# Substitutions in a nanobody against an NlpC/P60 protein

The target is an NlpC/P60 domain-containing protein from Bacteria candidate phyla.

Target sequence: MRKTVYFLLIFLFIFSGCVSPQKRGISNVRKGIVSDAKKYIGVKYKYGGTDPNGFDCSGFVQFVYRKNGIIIPRTVSEMEKVAVRVKNPKIGDIVTFSDPLHVGILIGGNKFIHSSSSRGVVIDKLSEKWYKNKIRGYFTFFF

Starting nanobody, numbered sequentially along the chain: EVQLVESGGGLVQAGGSLRLSCVASGIDYRLDVMAWYRQPPGNERDWVATISGGSTNYADSVKGRFTVSRDNAKNTLYLQMNSLEPEDTATYYCWDPERNIWGQGTLVTVSS

Structure prediction before any mutation:
């Protein structure tokens, strides 16, 4: 009884979301996230910021995902709870860091884009010493 | 190897205009996302403008006065600066954020 109702709700949601004339699939959404993220390079960091007037780290990720039709949580902790942890992430997936808790978007080539508290939206390398040693994990919101 | 060289800086009176150029050199180099920054005397570098594909974005302090553009065939990034104010006095740098390559900078001095 409960499984049947849940199944019907999921079916309606999927059916409604698939009517759009051109969903090129998850790969194109991932590329859109990366492309949109790069447009905001230079935007200042703002504590609690969620729009181009200034972003904090998770506000930036949430904003870029929302521009690509994906609603994700406001905080890094909730992003980690809702997303699926992966060992081999793809572009558009997120990376999280400790000390302090922080998040960025993977863009390929061992690079990520994020709102840095001191530099605003910038591209950094995962292999830099102080990022490399602070990675908490990689997470995907695709599936 | 990729190098960025800015030019076009100089002394200009308030209300005047300048056009800065940033020429990228290096075989097989493509300008995907590029930015302009400026460093006022005694201060940190501040973001000015970003161009990525066909999209442009500007700091509030320059919006409506400055225009970023590029010519991919010439590997050249431009910054058109109009209605210059003394507060625009700075060394201007172009930046390739994906490669983390900065130019050497070009000084703009706006006198009152």
């Amino acid at each position: 009884m409960r499984k049947t109702v849940y199944f019907l709700l999921i079916f309606l949601f999927i059916f409604s979301g698939c009517v759009s004339p051109q969903k090129r699939g998850i790969s194109n959404v991932r590329k859109g996230i990366v492309s949109d993220a790069k447009k905001y390079i230079g935007v200042k960091y703002k504590y609690g910021g969620t729009d181009p007037n200034g972003f904090d780290c998770s506000g930036f990720v949430q904003f870029v995902y929302r521009k690509n039709g994906i609603i994700i949580p406001r905080t890094v902790s909730e992003m980690e709870k809702v997303a699926v942890r992966v060992k081999n992430p793809k572009i558009g997936d997120i990376v999280t860091f400790s000390d302090p808790l922080h998040v960025g978007i993977l863009i390929g080539g061992n690079k990520f884009i994020h709102s840095s508290s001191s530099r605003g939206v910038v591209i950094d390398k995962l292999s830099e010493k102080w990022y490399k040693n602070k990675i908490r994990g990689y997470f995907t919101f695709f599936f | 190897e990729v190098q960025l060289v800015e030019s076009g800086g100089g002394l200009v009176q308030a209300g005047g205009s300048l056009r800065l150029s940033c020429v990228a050199s290096g075989i097989d180099y493509r300008l995907d996302v590029m930015a302009w920054y400026r460093q006022p005397p005694g201060n940190e570098r501040d973001w000015v403008a970003t161009i990525s594909g066909g999209s442009t974005n500007y700091a509030d302090s320059v919006k409506g006065r400055f225009t970023v553009s590029r010519d991919n065939a010439k590997n050249t990034l431009y910054l058109q600066m109009n209605s210059l104010e003394p507060e625009d006095t700075a060394t201007y740098y172009c930046w390739d954020p994906e490669r983390n390559i900065w130019g050497q900078g070009t000084l703009v001095t706006v006198s009152s």

Every structure here is a computed model, and every effect on binding is predicted from those models rather than measured.

1. What happens when the nanobody takes N57Q in CDR2 and E98Y in CDR3? Predicted affinity falls sharply, and the starting design remains the incumbent. Asn57 only grazes the target, but Glu98 makes a salt bridge with target Lys38 and a backbone hydrogen bond to target Lys111. The variant has no reliable pose. Tyrosine cannot supply the negative charge, a plausible cause, though the two substitutions are not tested apart.

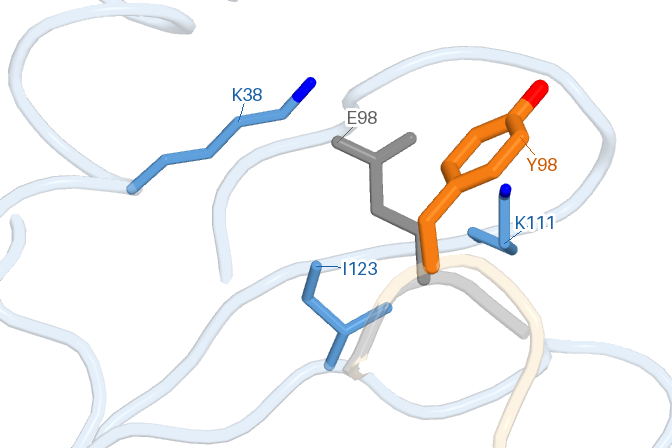
E98Y is laid onto the incumbent's pose near target Lys38, Lys111 and Ile123, with the old side chain gray, the new one orange and target residues blue. Dashes in these pictures mark polar contacts in a single prediction; the text counts only contacts that most of the models share.

2. Suppose position 98 keeps its charge, with E98D, alongside V33L in CDR1? This is expected to be a much weaker binder. Val33 rests against target Lys38 and Ile41 in the incumbent, while the variant cannot be placed with confidence. Leucine may crowd that spot, or the shorter aspartate may struggle to reach Lys38.

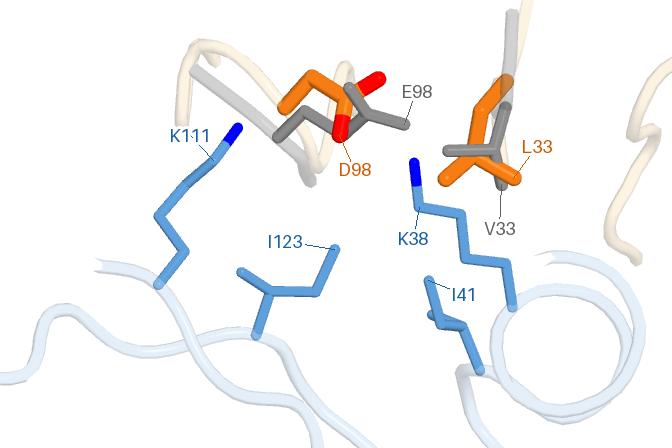
E98D and V33L are shown with target Lys38, Ile41, Lys111 and Ile123.

3. How do two acids in CDR2, S52D and G53E, fare near the target's lysines? Predicted affinity falls steeply. Ser52 lies against target Lys39, Gly53 has no lasting contact, and no dependable pose emerges for their replacements. Opposite charge alone is apparently not enough, perhaps because a carboxylate must be well placed to repay the cost of shedding water.

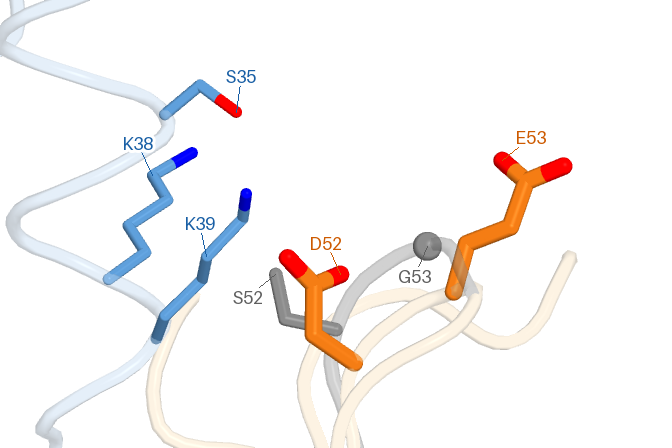
S52D and G53E appear beside target Ser35, Lys38 and Lys39.

4. What about D32E, V33I and N57T, each staying within its chemical class? A far weaker binder is expected. The incumbent's Asp32 forms a salt bridge with target Lys38, which Val33 also touches, while Asn57 contributes little contact. Adding a carbon at both 32 and 33 could disturb a close fit, but the variant's placement is too uncertain to show this.

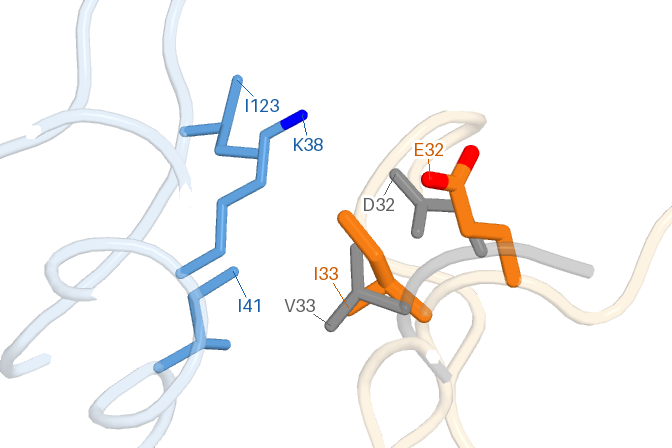
V33I and D32E are drawn with target Lys38, Ile41 and Ile123.

5. Where do D32N, T50I and P97A lead? They bring a large fall in predicted affinity, with no trustworthy pose. Asparagine lacks the charge that Asp32 offers target Lys38. Isoleucine has no hydroxyl to maintain Thr50's hydrogen bond to the backbone of target Ile41, and alanine lacks the ring that Pro97 sets against that same residue. Any of these losses could matter.

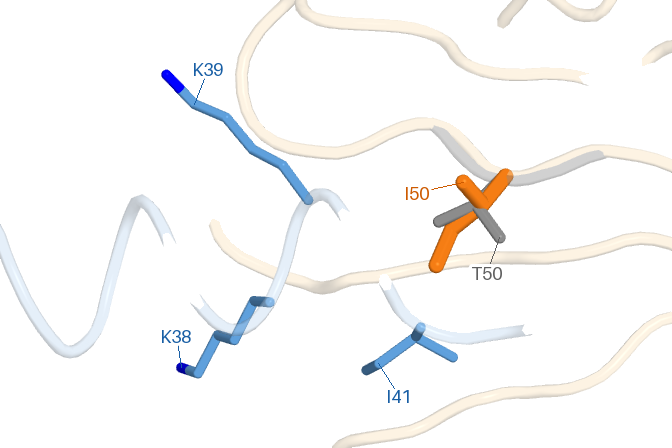
T50I is overlaid on the incumbent's pose near target Lys38, Lys39 and Ile41.

6. What do R30S, S52F and G54S do together? Predicted affinity rises, and all three pass into the new incumbent. Where Ser52 touches only target Lys39, Phe52 lies against Ser35, Lys38 and Lys39. The binder's Asn57 also gains a hydrogen bond to the Lys39 backbone. Lysine has a long hydrocarbon stem that can support a flat ring, so the broader packing is a likely explanation. Positions 30 and 54 make no steady contact before or after, although indirect effects remain possible.

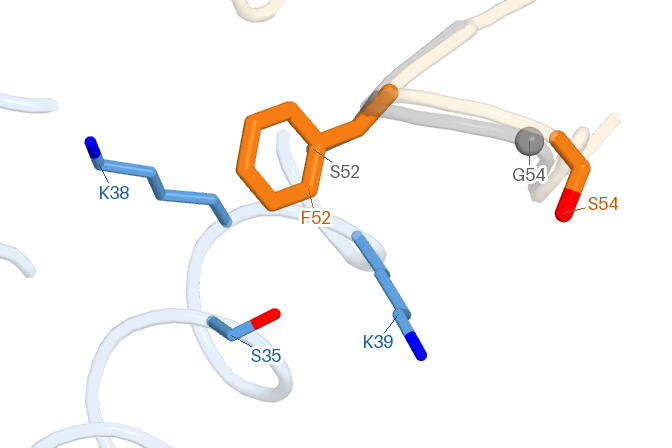
S52F and G54S are shown with target Ser35, Lys38 and Lys39.

7. And if S30R restores the arginine while F52D introduces an acid? The result is expected to be a much weaker binder, and its pose is unresolved. Since position 30 has no steady contact with either serine or arginine, the likelier cause is exchanging the ring that covers target Ser35, Lys38 and Lys39 for a small, strongly hydrated group.

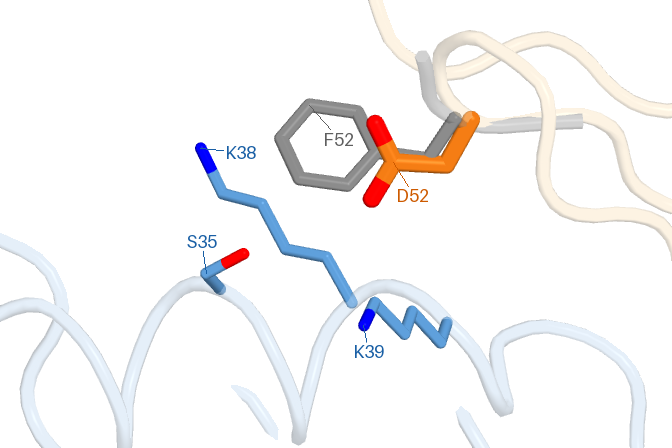
F52D appears near target Ser35, Lys38 and Lys39.

8. How does the interface respond to F52R, N57E and P97N? Predicted affinity falls far below the incumbent's. This trial alters the ring on the target helix, the hydrogen bond to target Lys39 and the proline against target Ile41, and leaves no convincing pose. Arginine may be repelled by the lysines, and glutamate cannot donate a side-chain hydrogen bond as asparagine can.

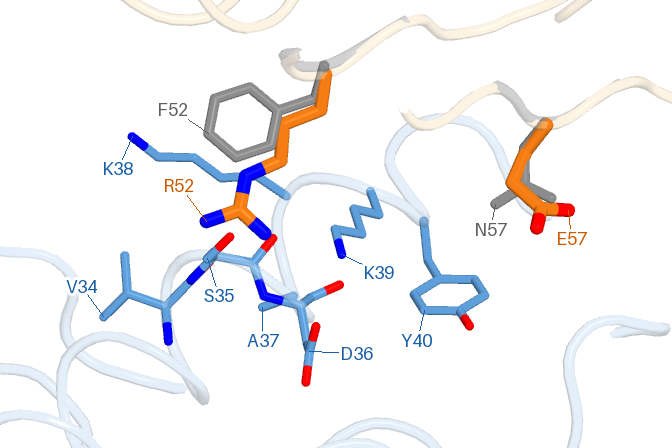
F52R and N57E are laid onto the incumbent's pose along target residues Val34 to Tyr40.

9. What follows from pairing D32L with F52T? The expected result is a far weaker binder. Leucine cannot replace Asp32's salt bridge to target Lys38, and threonine offers less packing surface than Phe52. The variant cannot be positioned reliably, but undermining two contacts with the same lysine is a reasonable explanation.

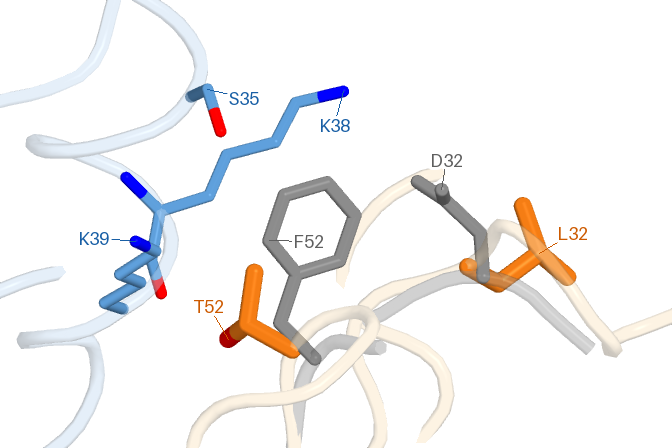
F52T and D32L are overlaid on the incumbent's pose beside target Ser35, Lys38 and Lys39.

10. What comes of adding hydroxyl groups through F52Y and N57S? Predicted affinity falls sharply. Tyr52 still meets target Ser35, Lys38 and Lys39, but Ser57 merely brushes Lys39, and the hydrogen bond to its backbone is gone. The binder's unchanged Asp32 also loses its salt bridge with Lys38. Serine may be too short at 57, or tyrosine may shift the fit; either way, keeping the ring contacts is not sufficient.

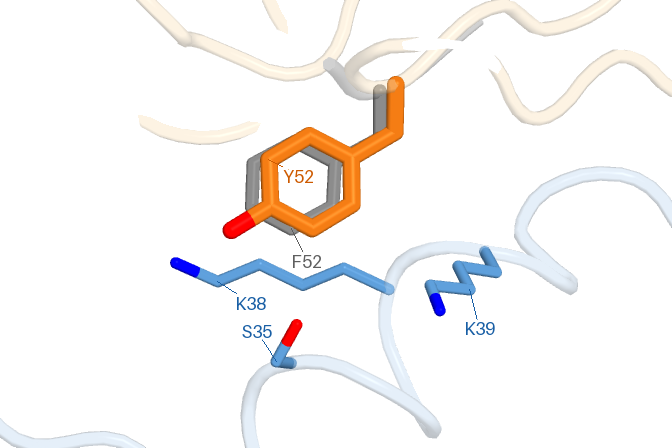
F52Y is drawn with target Ser35, Lys38 and Lys39.

11. What of F52H combined with G53E? This design is expected to be a stronger binder and becomes the incumbent. His52 keeps the packing against target Ser35, Lys38 and Lys39, while Glu53 adds a hydrogen bond to Ser35 where glycine has no steady contact. A compact polar ring beside a long hydrogen-bond acceptor seems to suit this helix, though their shares cannot be separated. G53E also appears in trial 3, beside Asp52, so its surroundings probably matter.

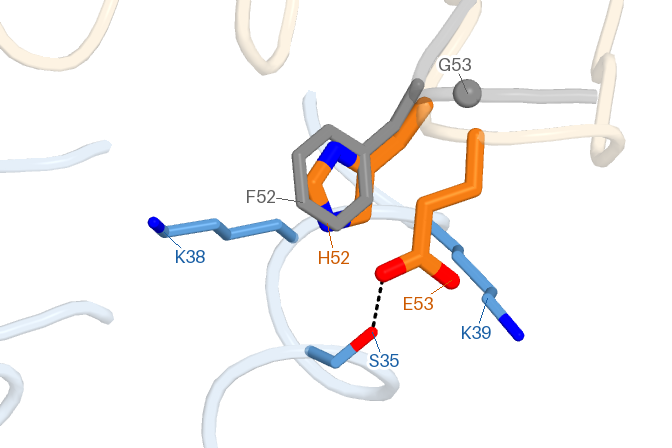
F52H and G53E are shown beside target Ser35, Lys38 and Lys39.

12. How do the nonpolar substitutions N57V, P97M and E98A fare? Predicted affinity falls a long way, and no pose is dependable. Valine cannot make Asn57's hydrogen bond to target Lys39, and flexible methionine replaces the rigid proline against target Ile41. Alanine gives up Glu98's salt bridge with target Lys38 and most of a side chain that now also packs against target Lys111 and Ile123. The losses may well add up.

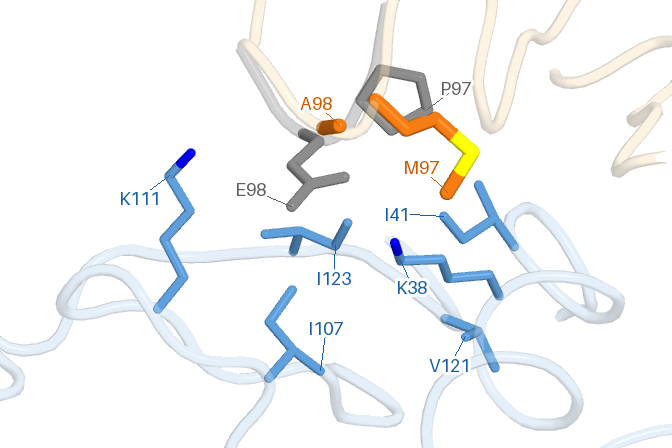
E98A and P97M are laid onto the incumbent's pose near target Lys38, Ile41, Lys111 and Ile123.

13. What if CDR2 takes H52L, E53N and S55N? A weaker binder is expected. Leu52 touches target Ser35 and Lys39 but no longer Lys38, and Asn53 loses the hydrogen bond to Ser35. Asn55 rests against Lys39 just as Ser55 does, which suggests that the cost lies at positions 52 and 53.

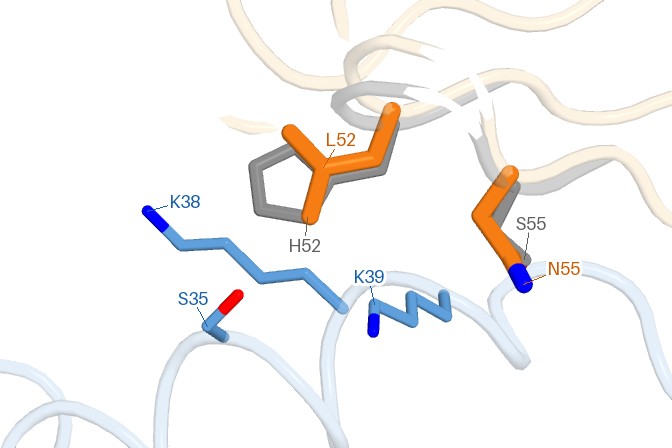
H52L and S55N appear with target Ser35, Lys38 and Lys39.

14. What is the effect of V33I with P97G? Predicted affinity falls steeply. Val33 and Pro97 both meet target Ile41 in the incumbent, whereas the variant has no settled placement. Isoleucine may overfill the space, while glycine removes packing surface and probably loosens CDR3.

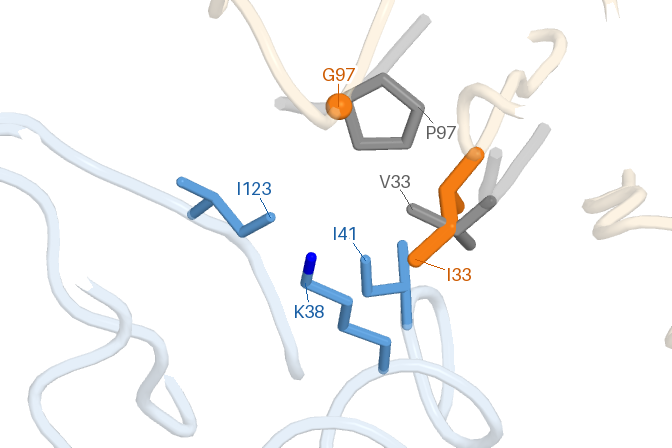
V33I and P97G are drawn near target Lys38, Ile41 and Ile123.

15. And when one side chain shrinks and another grows, with V33G and S55F? The variant is expected to be a much weaker binder, so the incumbent stays. Glycine removes the side chain lying against target Lys38 and Ile41, and phenylalanine may be too bulky where Ser55 meets target Lys39. Without a reliable pose, the contacts cannot distinguish these explanations.

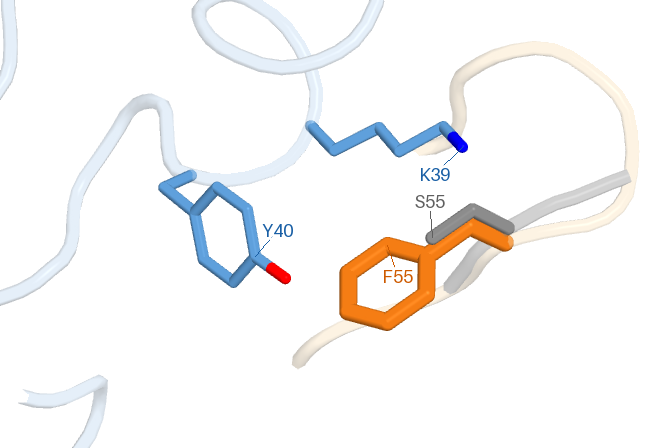
S55F is shown beside target Lys39 and Tyr40.

The best design overall comes from trial 11 and carries R30S, S52H, G53E and G54S relative to the start. Its modelled interface is confident, and it is expected to be a far stronger binder than the starting nanobody.

Final sequence: EVQLVESGGGLVQAGGSLRLSCVASGIDYSLDVMAWYRQPPGNERDWVATIHESSTNYADSVKGRFTVSRDNAKNTLYLQMNSLEPEDTATYYCWDPERNIWGQGTLVTVSS

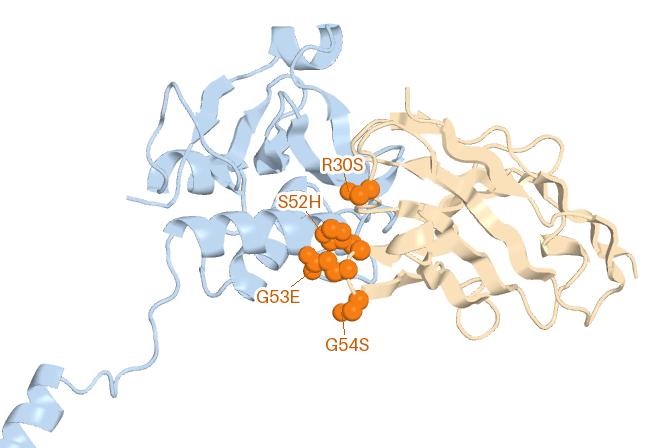
The whole final complex shows the target in pale blue, the binder in pale orange and the side chains that differ from the start as orange spheres.

So what does this target want from a binder? The predictions favor two acids, Asp32 and Glu98, paired with target Lys38, with Glu98 also contacting target Lys111 and Ile123. Around target Ile41 they favor compact nonpolar packing from Val33 and Pro97, plus hydrogen bonds to its backbone from Trp47 and Thr50. Trp47 also covers target Gly42 and Val43, and Trp95 meets target Val122, although neither tryptophan is varied in these trials.

The new contacts that accompany the predicted gains lie mainly in CDR2, along the target helix. There the models favor a histidine or phenylalanine ring at 52, glutamate at 53 alongside the histidine to reach target Ser35, and Ser55 and Asn57 at target Lys39, the asparagine bonding to its backbone. They disfavor combinations that neutralize or resize the acids at 32 and 98, change the size of Val33, replace Asn57 or Pro97, or put aspartate, arginine, threonine or leucine at 52. Because every trial changes several residues, each preference is an inference from those combinations.